# Design review: a nanobody against the ribonuclease P protein

The target is the protein component of ribonuclease P from Gammaproteobacteria, the small basic partner of the catalytic RNA that trims precursor tRNAs.

Target sequence: MRPFAFPKTRRLLNAQQVQGVFDNVDCKQGGKYFTLLSRSSENAESRLGIIVAKRHVKTAVKRNAIKRRIRDTFRHAVGGDNSRQISFDVIVLAKASCAGLQKQDISAELNRQWLKLLKKREARSKP

Starting nanobody (VHH, 113 residues): QVQLVESGGGLVQPGRSLRLSCAASGYTDDIYREAWYRQAPGKQRELVASIFDDDLIYYADSVKGRFTISRDNGKNTVYLQMNSLKPEDTAVYYCNVGIGEYWGQGTQVTVSS

Here is the predicted structure of the unmutated complex.
């Protein structure tokens, strides 16, 4: 169907996997609204973890909306294994400032951050 | 930018409990994760527990079921409840916050009969 599907192989599924990224960040990208922490991995596909803290975004509705945008933009910007030679794990941390953005502005900012992250990681993987 | 103060360490007998506290001050809006590490003499520092917001908590295998990490957002304080303490839990315990850049000074826990 789609290289943009979100199966378990594209997700960080537990605290141990998330903690592994925090311990081993090798490429960081961020701006006013989001921070992206990433590390190279040997998995077939890049994997996403999401942190939208309750103390930053107070309502579950807003947190879920932001999470959906993070997942959607990741699926499209960071394709499956056929789009990359070197996979990475990434955690997206949402800052409090993103709570005031409209959905299209959230997606635009995330796509900008994905592009910047991918460019940084491509530079790292070239000899 | 963030200052961390640990407390609650001490000398206790095996099987007893201790509760560690780590109070954060300064600019705390960028804290996404709080963690406890420990370092025993002659050993490398190891992660004990992490809390990433209320929904995701990590424990090292050696402490699962005995230790509980928790947070009081109103006091900017993270806790480590340590039950059923063993001699191998003896170490200096450090809190670590943010994306890993802020460390406390450490508090000694000694478990000995």
């Amino acid at each position: 169907m789609r290289p943009f599907a979100f199966p378990k192989t594209r997700r960080l599924l537990n605290a141990q996997q998330v903690q592994g990224v925090f311990d081993n960040v090798d490429c960081k990208q961020g701006g006013k609204y989001f921070t992206l922490l990433s590390r190279s991995s040997e998995n077939a596909e890049s994997r996403l973890g999401i942190i939208v803290a309750k103390r930053h975004v107070k309502t579950a509705v807003k947190r879920n909306a932001i999470k959906r945008r993070i997942r959607d933009t990741f699926r499209h910007a960071v394709g499956g294994d056929n789009s990359r030679q070197i996979s990475f794990d990434v955690i997206v941390l949402a800052k409090a400032s993103c709570a005031g953005l409209q959905k299209q502005d959230i997606s635009a900012e995330l796509n900008r951050q994905w592009l910047k992250l991918l460019k940084k990681r491509e530079a790292r993987s070239k000899p | 930018q963030v200052q961390l103060v640990e407390s609650g360490g001490g000398l206790v007998q095996p099987g007893r409990s201790l509760r560690l506290s780590c109070a954060a001050s300064g600019y705390t809006d960028d804290i996404y994760r709080e963690a406890w590490y420990r370092q025993a003499p002659g050993k490398q520092r190891e992660l004990v527990a992490s809390i990433f917001d209320d929904d995701l908590i990590y424990y090292a295998d050696s402490v699962k079921g005995r230790f509980t990490i928790s947070r009081d957002n109103g006091k900017n304080t993270v806790y480590l409840q340590m039950n059923s303490l063993k001699p191998e839990d003896t170490a200096v315990y450090y809190c670590n916050v943010g994306i890993g850049e802020y460390w406390g000074q450490g508090t000694q826990v000694t478990v000995s009969s």

The site on the target combines a helical stretch (A15, Q16, V18, Q19, F22, D23), hydrophobic strand residues (L37, I51, L93) and several basic side chains (K28, R55, K95). Numbering is sequential along each chain and follows no antibody scheme. All structures and effects on binding described here come from a model that predicts the complex and scores its interface, not from measurement.

In the starting design, CDR1 reaches target R55, H56 and L93, as well as Q19 and F22. CDR2 lays F52, L56 and Y58 along the helical stretch, and I99 in CDR3 rests on target K28 and L37. Each round is compared with the parent sequence, the best design up to that point.

## Round 1: R33L

R33L in CDR1 ranks about level with the starting design, which remains the parent sequence. Binder R33 hydrogen-bonds to target Q19 and lies against F22, whereas leucine keeps only the F22 contact. Elsewhere, binder I31 loses its backbone hydrogen bond to target R55, while binder Y32 and N76 gain bonds to target A94 and R55, respectively. The bond to Q19 appears dispensable here, or its loss is offset.

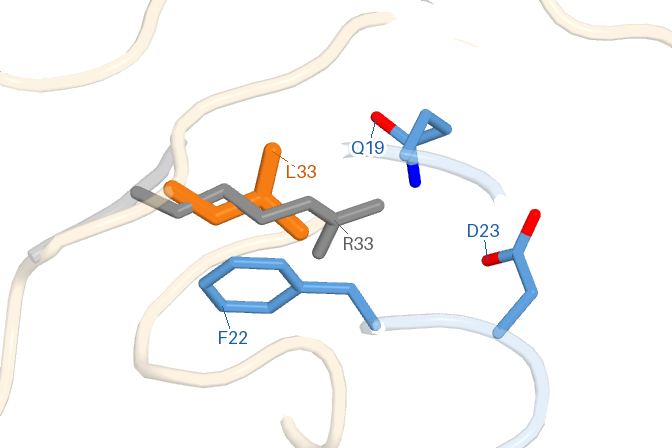
R33L beside target Q19, F22 and D23, with the old side chain in gray, the new one in orange and target residues in blue. In every panel, a dashed line is a polar contact in that particular model; the text follows the consensus of the predictions, so the two can differ.

## Round 2: G100K

G100K in CDR3 is expected to enhance affinity and is carried forward. The glycine has no consistent partner on the target, and the lysine only grazes target D23. Binder D29 also loses its backbone hydrogen bond to target H56. Attraction between the new positive charge and D23 may help, but so light a contact does not establish the cause.

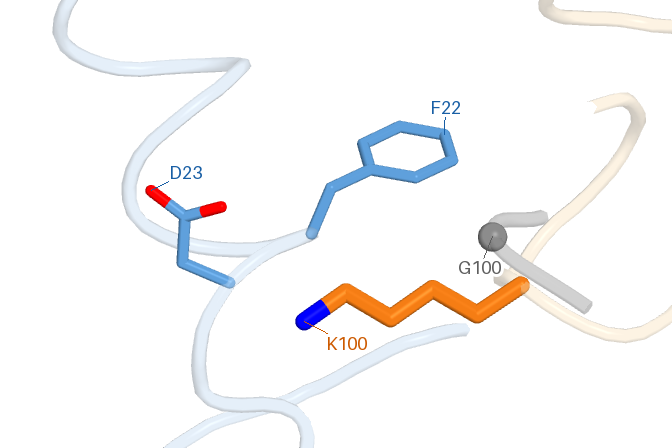
G100K with target F22 and D23.

## Round 3: D53A

With D53A in CDR2, the design is superior by the score and becomes the parent sequence. The aspartate rests against target A53, while the new alanine just brushes target I51, A53 and R55. The gains appear at other binder positions: Y32 hydrogen-bonds to the backbone of target A94, D54 settles against target I51, and K100 bonds to the backbone of target D23. A small, neutral side chain may let the loops seat better and avoid the cost of stripping water from a carboxylate beside nonpolar residues.

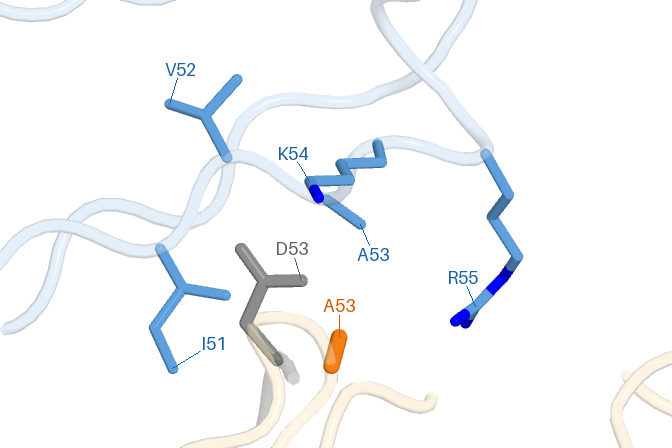
Binder mutation D53A with target I51, V52, A53, K54 and R55.

## Round 4: Y32F, D54N and D55G

Y32F in CDR1, together with D54N and D55G in CDR2, ranks higher, and all three mutations are kept. Without the hydroxyl, binder F32 gives up the bond to the backbone of target A94. It still contacts target H56, L93 and A94, and adds I51 and K95. Binder N54 lies against target I51 as the aspartate does. Binder D55, paired with target K54 in the starting design, has no lasting contact by this stage, and neither does the glycine.

Two hydrogen bonds also form, from binder D30 to the backbone of target A96 and from framework N73 to target R55. Broader packing of the ring and less charge beside I51 are both plausible contributors, but the mutations cannot be credited separately.

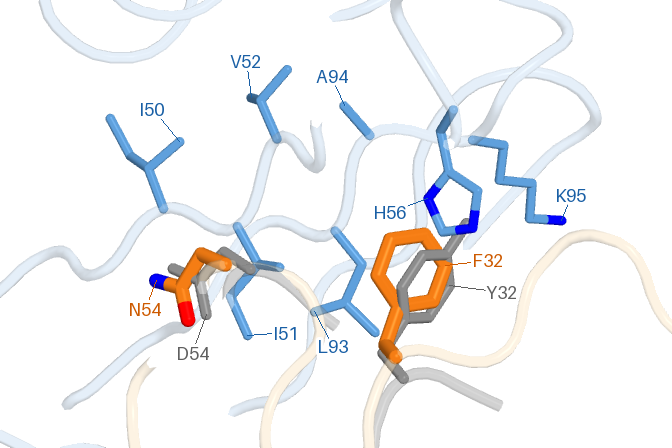
Y32F and D54N with target I51, H56, L93, A94 and K95.

## Round 5: D30N, R33K and F52I

The combination of D30N and R33K in CDR1 with F52I in CDR2 is inferior by the score and is dropped. Binder N30 preserves the contacts with target K95 and A96. Binder K33 stays on target F22 without bonding to Q19, and I52 keeps target V18 and F22 but loses Q19 and I51.

A salt bridge forms between binder E34 and target R55, while binder F32, L56 and N73 lose their respective contacts with target K95, V18 and R55. Thinner packing may explain the decline, although no single mutation is isolated.

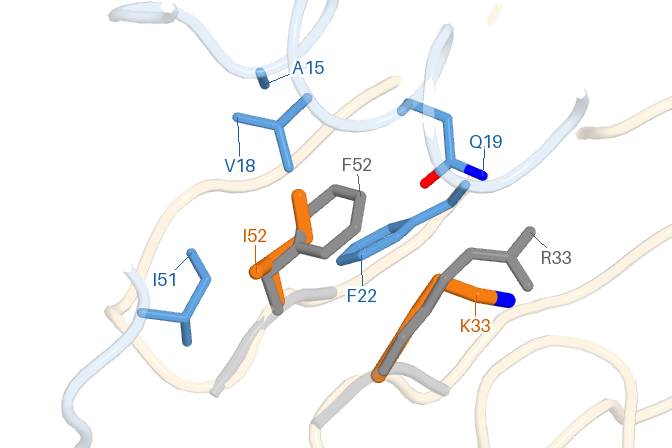
F52I and R33K with target A15, V18, Q19, F22 and I51.

## Round 6: F32L

F32L in CDR1 is expected to reduce affinity, so phenylalanine stays. The ring contacts target I51, H56, L93, A94 and K95, and leucine retains only L93. Since both side chains are hydrophobic, the likely difference is the reach and flat surface of the ring.

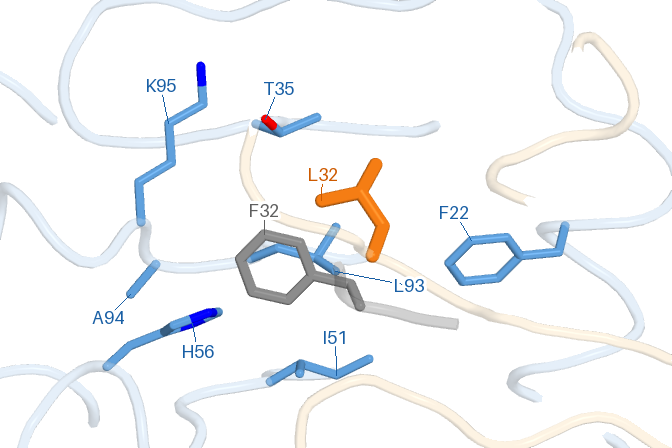
F32L with target I51, H56, L93, A94 and K95.

## Round 7: I57A

I57A in CDR2 leaves the ranking essentially unchanged and is not adopted. Either side chain only skims target A15, and neighboring binder L56 loses its contact with target V18 at no evident cost. The bulk of I57 seems to add little to the interface.

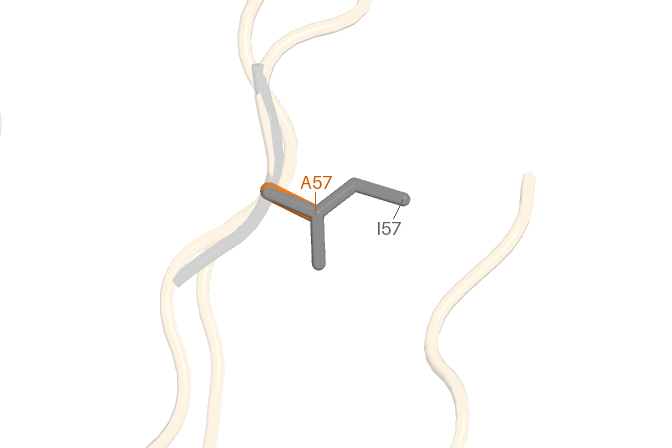
I57A, with no target residue close enough to be drawn.

## Round 8: F32V, A53D and I99D

F32V, A53D and I99D, one in each CDR, together rank far lower, and the parent sequence stands. Binder V32 keeps target I51 and L93 but loses H56, A94 and K95. Binder I99 sits on a hydrophobic patch of target F22, V25 and L37, whereas aspartate makes only glancing contact with F22, K28 and L37.

The restored binder D53 forms a salt bridge with target R55, and binder Y27, D29 and L56 pick up contacts. However, the hydrogen bonds from binder D30 and N73 disappear, as does the parent sequence's salt bridge from E101 to target K28. Poorer packing on two separate patches probably outweighs the gains, with each mutation's share unknown.

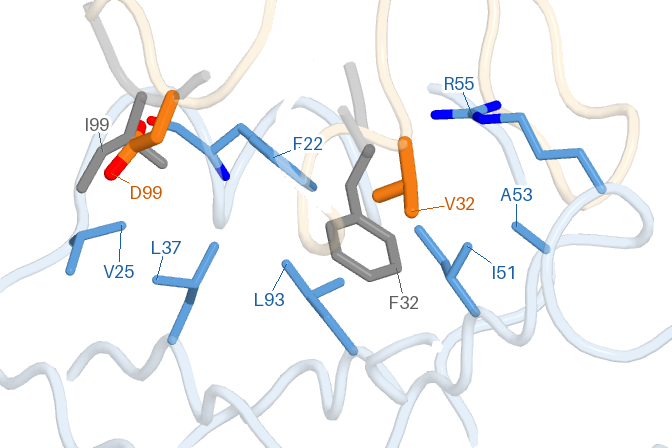
F32V and I99D with target F22, V25, L37, I51 and L93.

## Round 9: F32Q, Y58V and I99F

A design carrying F32Q, Y58V and I99F, again one per CDR, is far inferior by the score and is set aside. Binder Q32 hydrogen-bonds to the backbone of target A94, but its packing shrinks to L93. Binder V58 retains target A15 and Q19 and loses Q16. Binder F99 covers the same patch as isoleucine and adds target K28. The lost contacts point toward the rings removed at 32 and 58, though a cost from the larger F99 cannot be excluded.

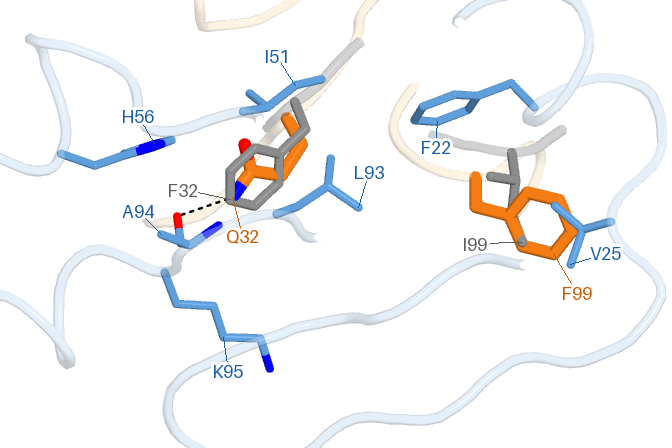
F32Q and I99F with target F22, V25, I51, H56, L93 and A94.

## Round 10: D29T

Predicted affinity is about the same with D29T in CDR1, and the mutation is not kept. In the current parent sequence, binder D29 again has its backbone hydrogen bond to target H56, while threonine makes no persistent contact. That bond appears to contribute little.

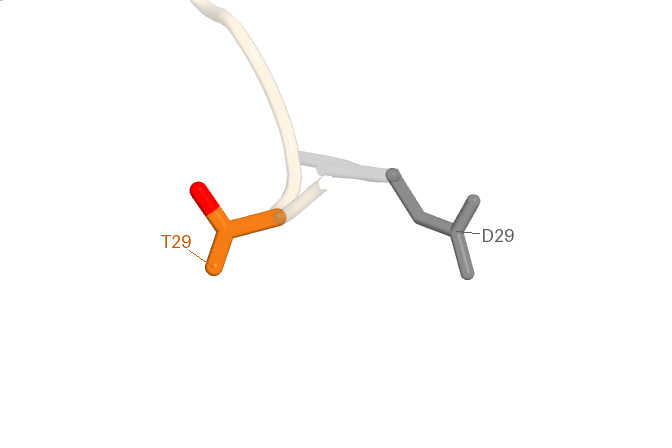
D29T, with no target residue near enough to appear.

## Round 11: F32W

F32W in CDR1 ranks lower than the parent sequence and is discarded. Tryptophan reaches the same target residues as phenylalanine and adds a hydrogen bond to the backbone of target A94. Yet binder D30 loses its bond to target A96, and binder N73 its bond to target R55. The larger ring may shift the binder enough to disturb these contacts, so that a local gain costs more elsewhere.

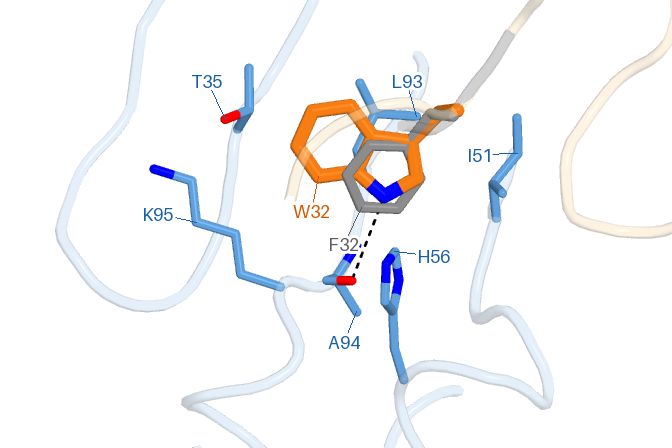
F32W with target T35, I51, H56, L93, A94 and K95.

## Round 12: I31F, N54D and E101D

Together, I31F in CDR1, N54D in CDR2 and E101D in CDR3 are expected to reduce affinity, and none is retained. Binder F31 keeps the backbone bond to target R55, and D54 still leans on target I51. Binder D101, one methylene shorter than glutamate, loses the salt bridge to target K28, and the bonds from binder D30 and N73 go too. Shorter reach at 101 is a reasonable explanation, but added bulk at 31 or restored charge at 54 could also matter.

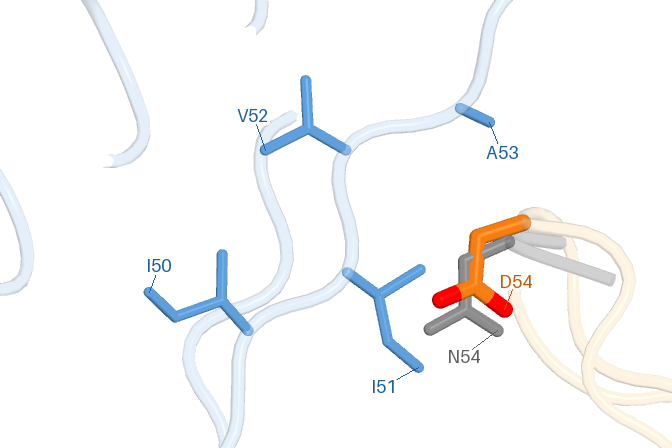
N54D with target I50, I51, V52 and A53.

## Round 13: N54Q

By the score, N54Q in CDR2 is on a par with the parent sequence, which keeps asparagine. Both amides lie against target I51, and binder I99 gains a contact with target K28 without evident benefit. The position seems to accept a neutral amide of either length.

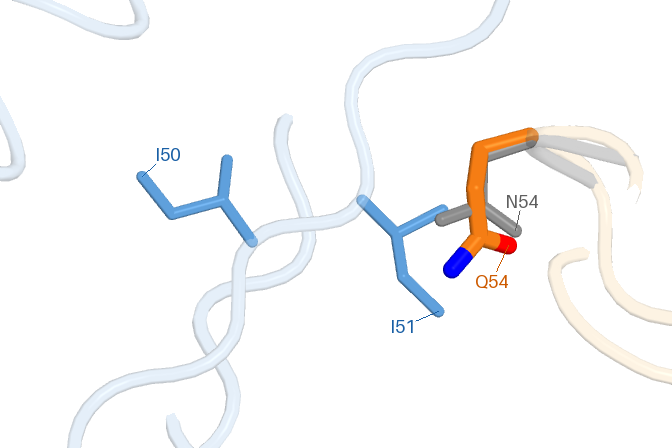
N54Q with target I50 and I51.

## Round 14: R33E

R33E in CDR1 is expected to reduce affinity greatly, so arginine stays. Glutamate remains against target F22 but lacks the hydrogen bond to Q19. Binder D30 and N73 lose their bonds as well, and I99 comes away from target V25.

Leucine also lacks the Q19 bond and is tolerated in round 1, albeit in an earlier parent sequence. The negative charge is therefore the likelier problem, since a carboxylate is costly to desolvate and is a poor partner for the nonpolar ring of F22.

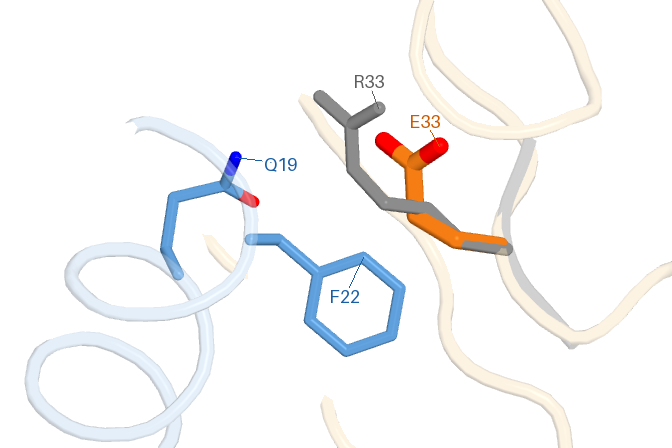
R33E with target Q19 and F22.

## Round 15: F52L

The CDR2 mutation F52L is inferior by the score and is not carried forward. Leucine retains target V18, F22 and I51 but no longer reaches Q19. Isoleucine loses that contact too in round 5, which suggests that the ring spans the gap between helix and strand better than an aliphatic side chain.

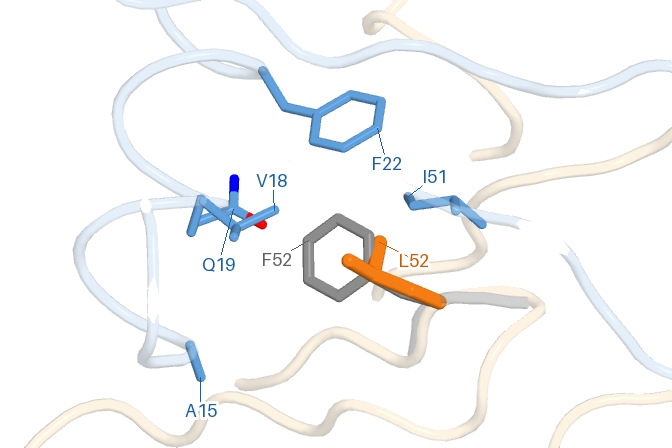
F52L with target A15, V18, Q19, F22 and I51.

## Round 16: D29H

D29H in CDR1 ranks about even with the parent sequence, which is left as it is. The backbone bond to target H56 is lost, and histidine finds no stable partner. As with threonine, neither the bond nor the negative charge seems important.

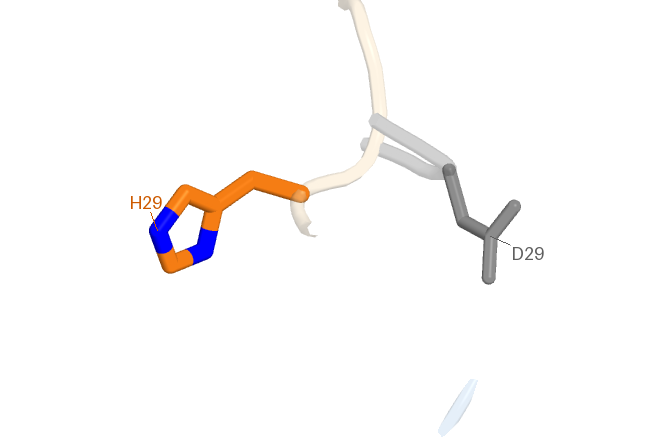
D29H, with the old binder laid onto the new pose and no target residue close enough to be drawn.

## The final design

The best design is the one from round 4, carrying Y32F, D53A, D54N, D55G and G100K. It ranks far higher than the starting design, and its interface is predicted with confidence.

Final sequence: QVQLVESGGGLVQPGRSLRLSCAASGYTDDIFREAWYRQAPGKQRELVASIFANGLIYYADSVKGRFTISRDNGKNTVYLQMNSLKPEDTAVYYCNVGIKEYWGQGTQVTVSS

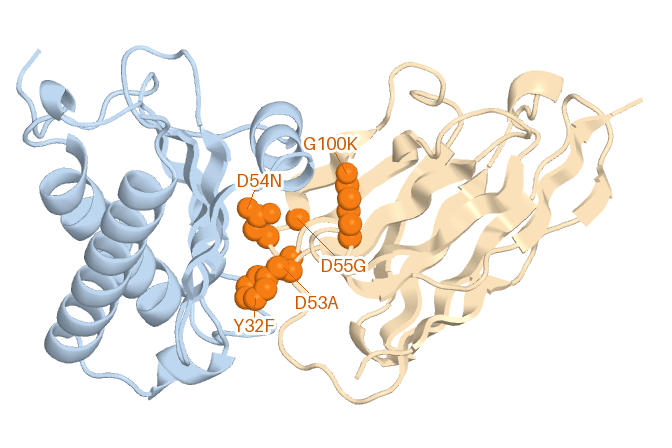
The whole final complex, with the target in pale blue, the binder in pale orange and the side chains that differ from the start as orange spheres.

## What this target wants from a binder

The predictions favor phenylalanine at binder positions 32 and 52. F32 covers the surface around target I51, H56 and L93, and F52 links target V18, Q19 and F22 to I51. Binder L56 and Y58 extend the packing along the helical stretch, and hydrophobic I99 covers target F22, V25 and L37, although none of these three is mutated on its own.

Around that core, the predictions favor alanine over aspartate at binder position 53 and lysine over glycine at 100. The best design also has a neutral amide at 54, glutamate at 101 reaching target K28, and hydrogen bonds from D30 and N73 to target A96 and R55. Those two bonds vanish in several lower-ranking designs, so they are worth checking after any mutation. Binder positions 29 and 57 tolerate the substitutions tried.

The changes to avoid, according to the predictions, are a smaller or larger side chain at 32, an aliphatic replacement at 52, and negative charge at 33, 53 and possibly 99. Although the target is basic, these positions face largely nonpolar surface, where a well-fitting side chain appears to matter more than an added acid.